Engineer: What is the target?

Analyst: A Treponema transcriptional regulator with an XRE-family helix-turn-helix domain, possibly just part of the full protein. No binder here has been made or tested; structures and outcomes alike are computed.

Engineer: The binder is an antibody Fv, and these are the sequences.

Target: MSDFWRRVDEELEYLGKNRTYLANKCEFSLTNFNLGIKRGSIPSADTAVKIAAVLGVSVEYLVNGTDNANSSKNHEEEQNQLRLYRKHSEIIKKCEELSSEKEKLLVDFLDKFSKC

Starting design: VH: EVQLQESGPSLVKPSQTLSLTCSVTGDIDKADNLSWIRKFPGNKLEYMGYIINYDITGYHPSLKSRISITRDTSKNQHYLQLSSVTTEDTATYYCANEDLEYWGEGTLVTVSA VL: DIVLTQSPATLSVTPGDSVSLSCRASQSIEKFLHWYQQKSHESPRLLIKYVSTLVSGIPSRFSGSGSGTDFTLSINSVETEDFGMYFCQQSFNNPPTFGGGTKLEIK

Structure prediction before any mutation:
Amino acid sequence: MSDFWRRVDEELEYLGKNRTYLANKCEFSLTNFNLGIKRGSIPSADTAVKIAAVLGVSVEYLVNGTDNANSSKNHEEEQNQLRLYRKHSEIIKKCEELSSEKEKLLVDFLDKFSKC
Amino acid sequence: EVQLQESGPSLVKPSQTLSLTCSVTGDIDKADNLSWIRKFPGNKLEYMGYIINYDITGYHPSLKSRISITRDTSKNQHYLQLSSVTTEDTATYYCANEDLEYWGEGTLVTVSA
Amino acid sequence: DIVLTQSPATLSVTPGDSVSLSCRASQSIEKFLHWYQQKSHESPRLLIKYVSTLVSGIPSRFSGSGSGTDFTLSINSVETEDFGMYFCQQSFNNPPTFGGGTKLEIK
């Protein structure tokens, strides 16, 4: 499966949606949509724009995995931060309830856990 | 036109694994991606999970520890396994395509000692 | 999970009557609401997808309306083959969920 479609499925999972939802929002048949995924083909630019708009991400992110630096630095940084916030919002909300000391302990725990 | 047909044992003992097969015939491209649904006594329908392109699966959270959905594309067959069953798993089990347009005939599975 | 509440639970009518079946969602599901018919000893049959799109082969006496949280299935001039169970189903959020059903029975 191409990286484009893998990222589409990841964003759908984050949103709690499925391919049926996406196909309908983009006005595609689900069958044609799934054939493109099976073949691993990247969609036309017109289709990619519709998909990105529904998912709330950039076409550049879906194609490349990061927003391109050719846009404004501040805009790119803001889009990346919003994407990460959406991805990890439950953790971020819980961290707002912590003292600075407890946050440091949590960061240390995560560092040790990630190396397991 | 696509046809789906469930098969498997109609009686399963508690703590055993329920195993069902969905056979796809006819226009098989219409049911390449497939879902499993069950209907409890009392007419409650529950979506159990799916298998889609590249064998990606998704399961209902309440079943995630006990359910496995797989397929064999060379046989046009899909498989449901539900482990550690109880009498609460007694239901009619259906397979259906991804957008739930084409359904199998359903098979009643009774879980009793 | 999105809860779909169907009412009434049972609807008794005479053939030729026109009826409306209600489905209410616990949150907005936009247009991602579908209707199924299930007769005794049969599998569910998709009637209407996305609120109002009639599936090919389904009689034109069936229609659907609504949006957001309130949805209606209408049957104009009920025929004897229409008696059975009717379910709504949402595809807006995972997992997909179904309503509890409305039984349409002969008076």

Where does it sit?

Analyst: On helices and loops, mainly from Gly16 to Lys38, a stretch rich in basic residues. H: and L: mark the binder's heavy and light chains, each numbered sequentially; unprefixed residues are the target's.

Engineer: The first trial is H:I52V, in CDR-H2, where isoleucine packs against Arg19. Would you expect it to destabilise the complex?

Analyst: No, the complex is likely stabilised, and this becomes the working design. Valine still meets Arg19, and its smaller branched side chain may fit more comfortably.

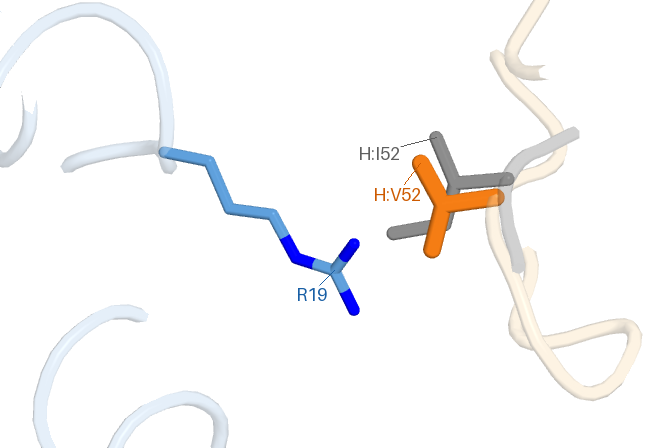
H:I52V beside Arg19, with the old side chain gray, the new one orange and target residues blue. Dashes in these pictures mark polar contacts in a single prediction; only those that persist from model to model count as bonds in the text.

Engineer: H:Asn53 hydrogen-bonds to Arg19 and touches Ile37 and Lys38. Does binding get worse or better with H:N53R?

Analyst: Much worse, most likely. Arginine keeps the packing but loses the hydrogen bond, and H:Tyr54 lets go of Ile37. A long cation probably sits badly between Arg19 and Lys38.

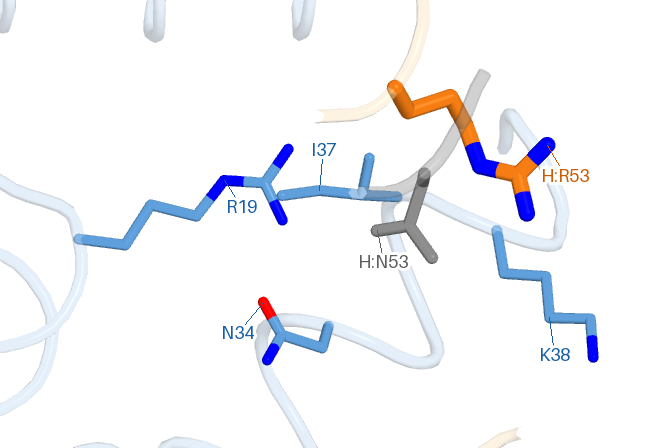
H:N53R with Arg19, Asn34, Ile37 and Lys38.

Engineer: In CDR-H3, H:Glu98 rests on Leu30 and hydrogen-bonds to Asn34. Evaluate H:E98L: better, worse or equivalent?

Analyst: A far worse binder, by prediction. Leucine trades both contacts for packing on Arg19, suggesting this position needs a polar partner for Asn34.

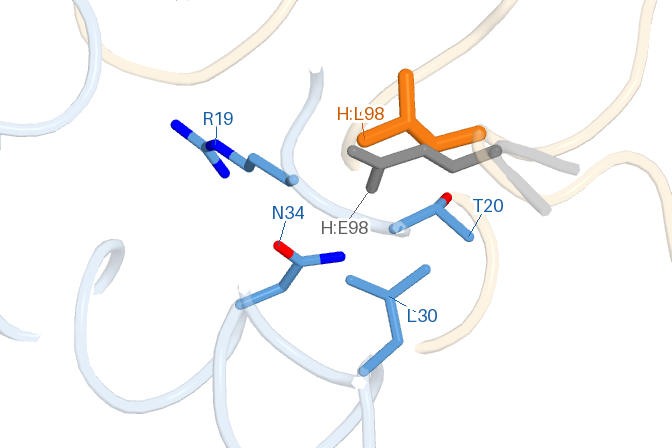
H:E98L with Arg19, Thr20, Leu30 and Asn34.

Engineer: H:Asn33, in CDR-H1, only grazes Arg19 and Asn34. Is H:N33Q an upgrade or a downgrade?

Analyst: A large predicted downgrade. Glutamine just brushes Arg19, so its own contacts explain little. Its extra length may displace CDR-H2, where H:Tyr54 again loses Ile37.

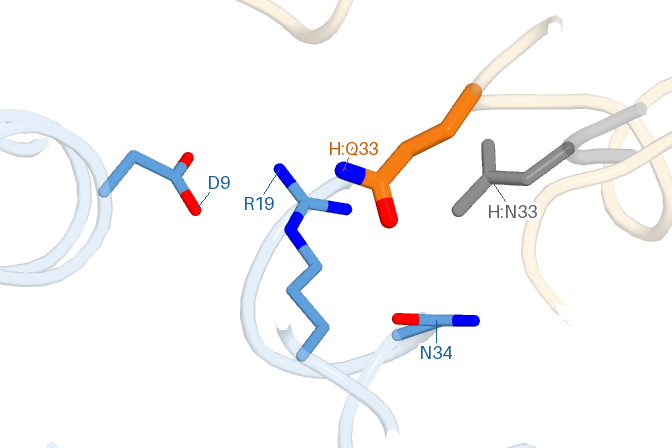
H:N33Q with Asp9, Arg19 and Asn34.

Engineer: Would H:V52D, replacing the valine against Arg19, destabilise the complex?

Analyst: Yes, likely severely. No reliable binding arrangement emerges. Despite the arginine's charge, this spot seems to need nonpolar packing.

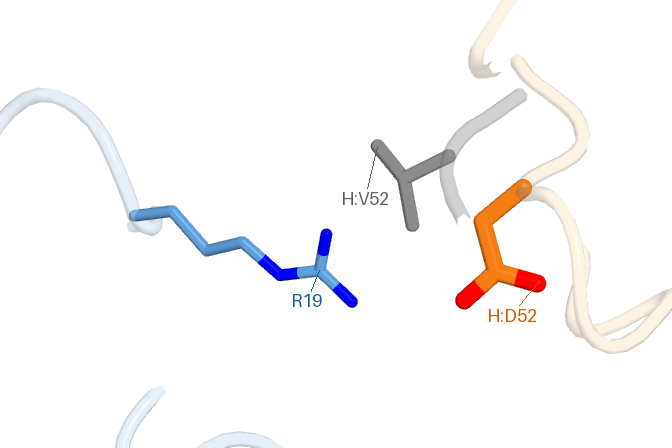
H:V52D beside Arg19.

Engineer: H:Gly58 has no consistent target contact, while L:Asn93, in CDR-L3, hydrogen-bonds to Lys17. Is binding worse or better with H:G58Y+L:N93L?

Analyst: Better, most likely, and both edits join the working design. Leucine gives up the hydrogen bond and lies against Gly16, while the new tyrosine makes no lasting contact. H:Tyr50 now packs on Asn18, which may help, but this trial cannot apportion the credit.

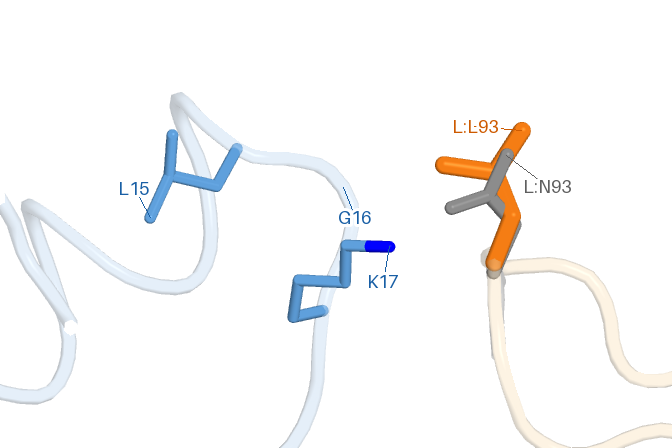
L:N93L with Leu15, Gly16 and Lys17.

Engineer: H:Tyr54 covers Met1, Ile37 and Lys38 and hydrogen-bonds to the backbone of the latter two; L:Leu93 touches Gly16. Evaluate H:Y54E+L:L93F.

Analyst: A worse binder is predicted. Glutamate keeps only Met1, and phenylalanine packs on Lys17. Losing the tyrosine's broad coverage is a plausible cause, though either edit could contribute.

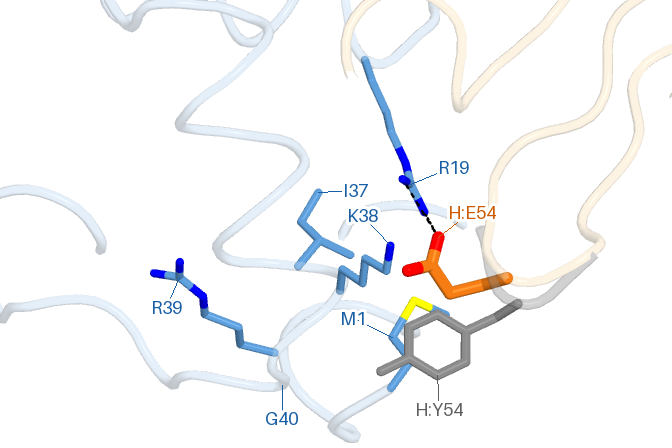
H:Y54E with Met1, Arg19, Ile37, Lys38, Arg39 and Gly40.

Engineer: H:Tyr50 lies against Asn18, and L:Asn94 packs on Gly16 with a backbone-to-backbone hydrogen bond. Is H:Y50K+L:N94Y an upgrade or a downgrade?

Analyst: A steep downgrade in the prediction, with no dependable placement on the target. Lysine may be repelled by this basic surface, or tyrosine may crowd Gly16; the two effects cannot be separated.

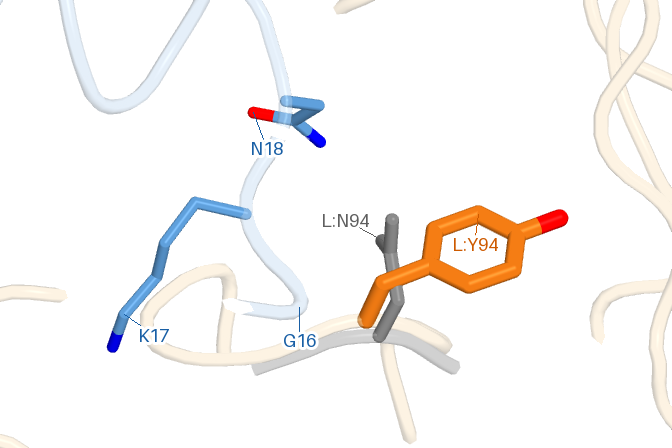
L:N94Y laid onto the earlier design's pose, with Gly16, Lys17 and Asn18.

Engineer: L:L93N turns the leucine on Gly16 back into asparagine. Would you expect that to destabilise the complex?

Analyst: No, stability likely stays about the same, and the working design keeps leucine. Asparagine regains its hydrogen bond to Lys17, apparently an even trade. That points to H:G58Y as the source of the pair's earlier gain, perhaps by supporting nearby binder residues.

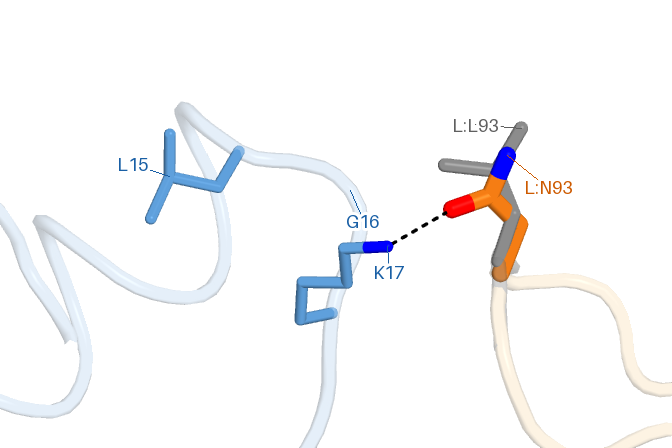
L:L93N with Leu15, Gly16 and Lys17.

Engineer: Does binding get worse or better with H:V52P, at the valine touching Arg19?

Analyst: Far worse, most likely. Proline hardly reaches Arg19, and neighbouring contacts with Asn18 and Lys38 disappear. Its rigid ring may distort CDR-H2.

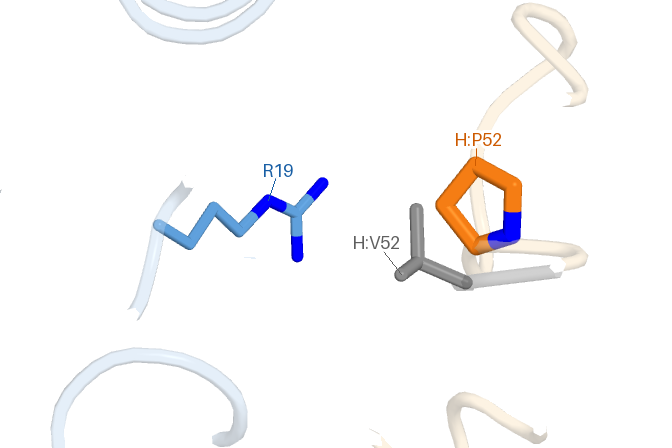
H:V52P beside Arg19.

Engineer: Evaluate H:E98R, replacing the glutamate that meets Leu30 and Asn34.

Analyst: Predicted to be a much worse binder, with no trustworthy binding position. Reversing the charge near Arg19 probably adds repulsion.

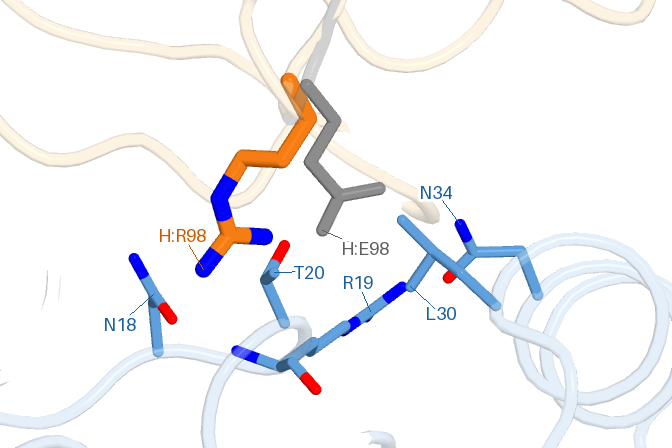
H:E98R laid onto the earlier design's pose, with Asn18, Arg19, Thr20, Leu30 and Asn34.

Engineer: And H:E98Y, at that same contact with Leu30 and Asn34: upgrade or downgrade?

Analyst: A major downgrade is expected. Tyrosine instead packs on Arg19 and hydrogen-bonds to its backbone. Leucine, arginine and tyrosine all fall short, suggesting that glutamate's charge and reach toward Asn34 matter.

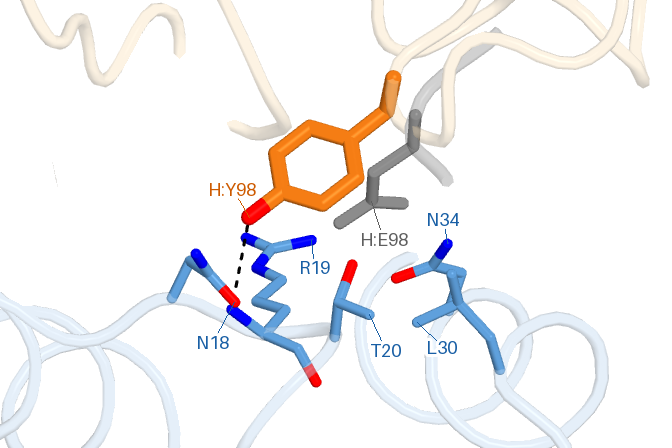
H:E98Y with Asn18, Arg19, Thr20, Leu30 and Asn34.

Engineer: H:Tyr50 touches Asn18, while L:Phe92 packs on Tyr21 and hydrogen-bonds to Lys17 through its own backbone. Would H:Y50G+L:F92L destabilise the complex?

Analyst: Yes, likely by a wide margin. Glycine makes no regular contact, and leucine keeps Tyr21 but loses the Lys17 bond. Removing two aromatic rings may loosen the fit, though neither edit can be singled out.

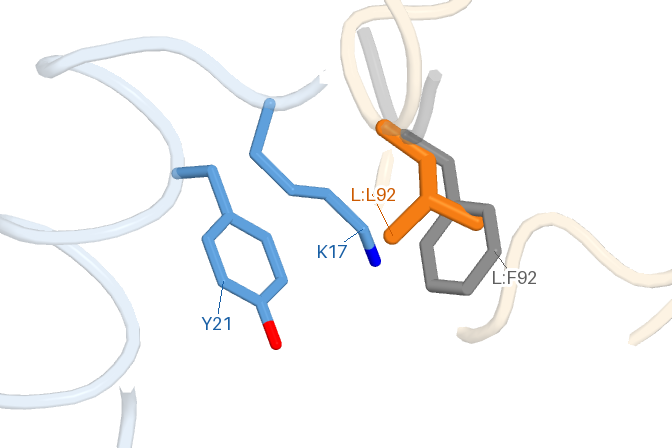
L:F92L with Lys17 and Tyr21.

Engineer: H:Asn53 hydrogen-bonds to Arg19 and leans on Lys38. Is binding worse or better with H:N53T?

Analyst: Better, most likely, so it enters the working design. Threonine keeps both contacts and adds a hydrogen bond from its backbone to Arg19, while H:Glu98 gains one to Thr20. A compact polar residue seems to hold Arg19 where a long cation could not.

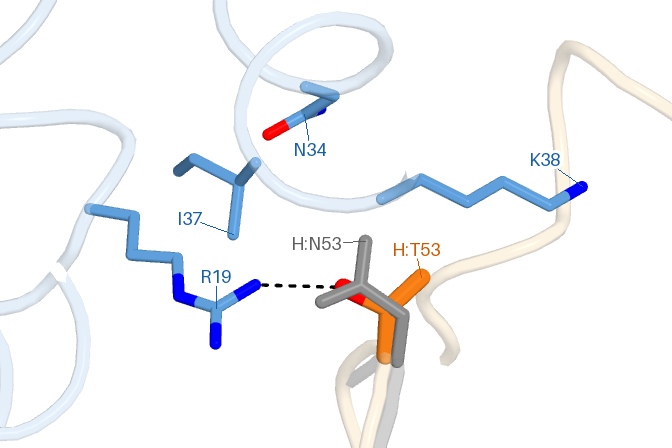
H:N53T with Arg19, Asn34, Ile37 and Lys38.

Engineer: H:Tyr54 packs on Met1, Ile37 and Lys38 and hydrogen-bonds to the Lys38 backbone. Evaluate H:Y54F.

Analyst: Roughly equivalent, by prediction, so tyrosine stays. Phenylalanine keeps the packing without the hydrogen bond, implying that the ring matters more than the hydroxyl.

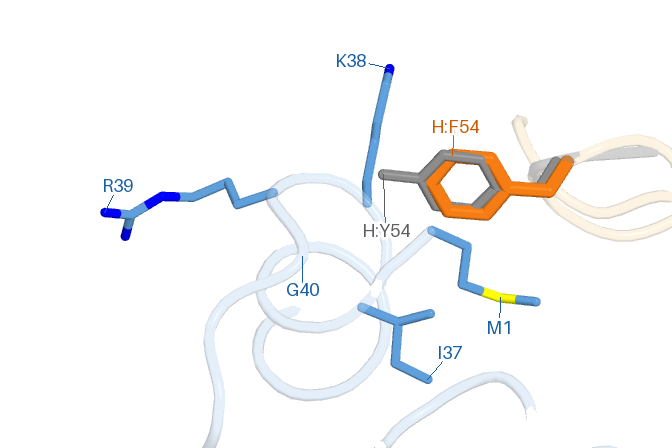
H:Y54F with Met1, Ile37, Lys38, Arg39 and Gly40.

Engineer: Which design is best overall?

Analyst: H:I52V+H:N53T+H:G58Y+L:N93L. It is predicted to bind far better than the start, with a confidently modelled interface.

Final design: VH: EVQLQESGPSLVKPSQTLSLTCSVTGDIDKADNLSWIRKFPGNKLEYMGYIVTYDITYYHPSLKSRISITRDTSKNQHYLQLSSVTTEDTATYYCANEDLEYWGEGTLVTVSA VL: DIVLTQSPATLSVTPGDSVSLSCRASQSIEKFLHWYQQKSHESPRLLIKYVSTLVSGIPSRFSGSGSGTDFTLSINSVETEDFGMYFCQQSFLNPPTFGGGTKLEIK

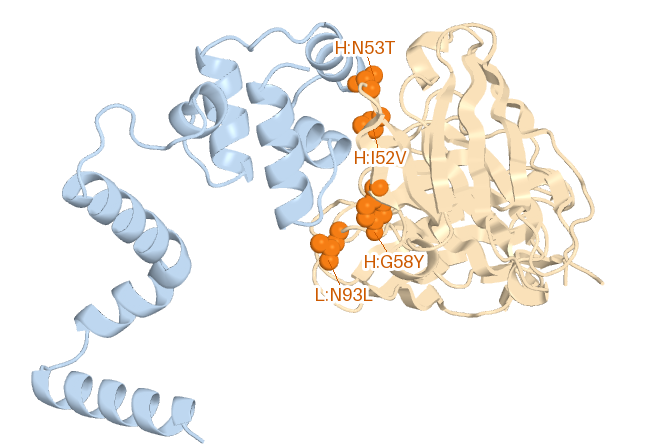
The final complex, target pale blue and binder pale orange, with side chains that differ from the start as orange spheres.

Engineer: What does this target want from a binder?

Analyst: The predictions favor a close fit around Arg19: small, branched and nonpolar at H:52, compact and polar at H:53. They favor an aromatic ring at H:54 over Met1, Ile37 and Lys38, glutamate at H:98 for Thr20 and Asn34, and asparagine at H:33. Tyrosine at H:58 seems to help indirectly, and L:93 accepts leucine or asparagine.

H:Tyr50, L:Phe92 and L:Asn94 look worth keeping, though they changed only in paired edits. The salt bridges from H:Asp32 to Lys38 and L:Glu30 to Lys25 persist, as does L:Phe32 against Tyr21, Asn24 and Lys25, but none was probed.

The predictions disfavor new positive charge near Arg19, aspartate or proline at H:52, a longer side chain at H:33, and hydrophobic or aromatic replacements for H:Glu98.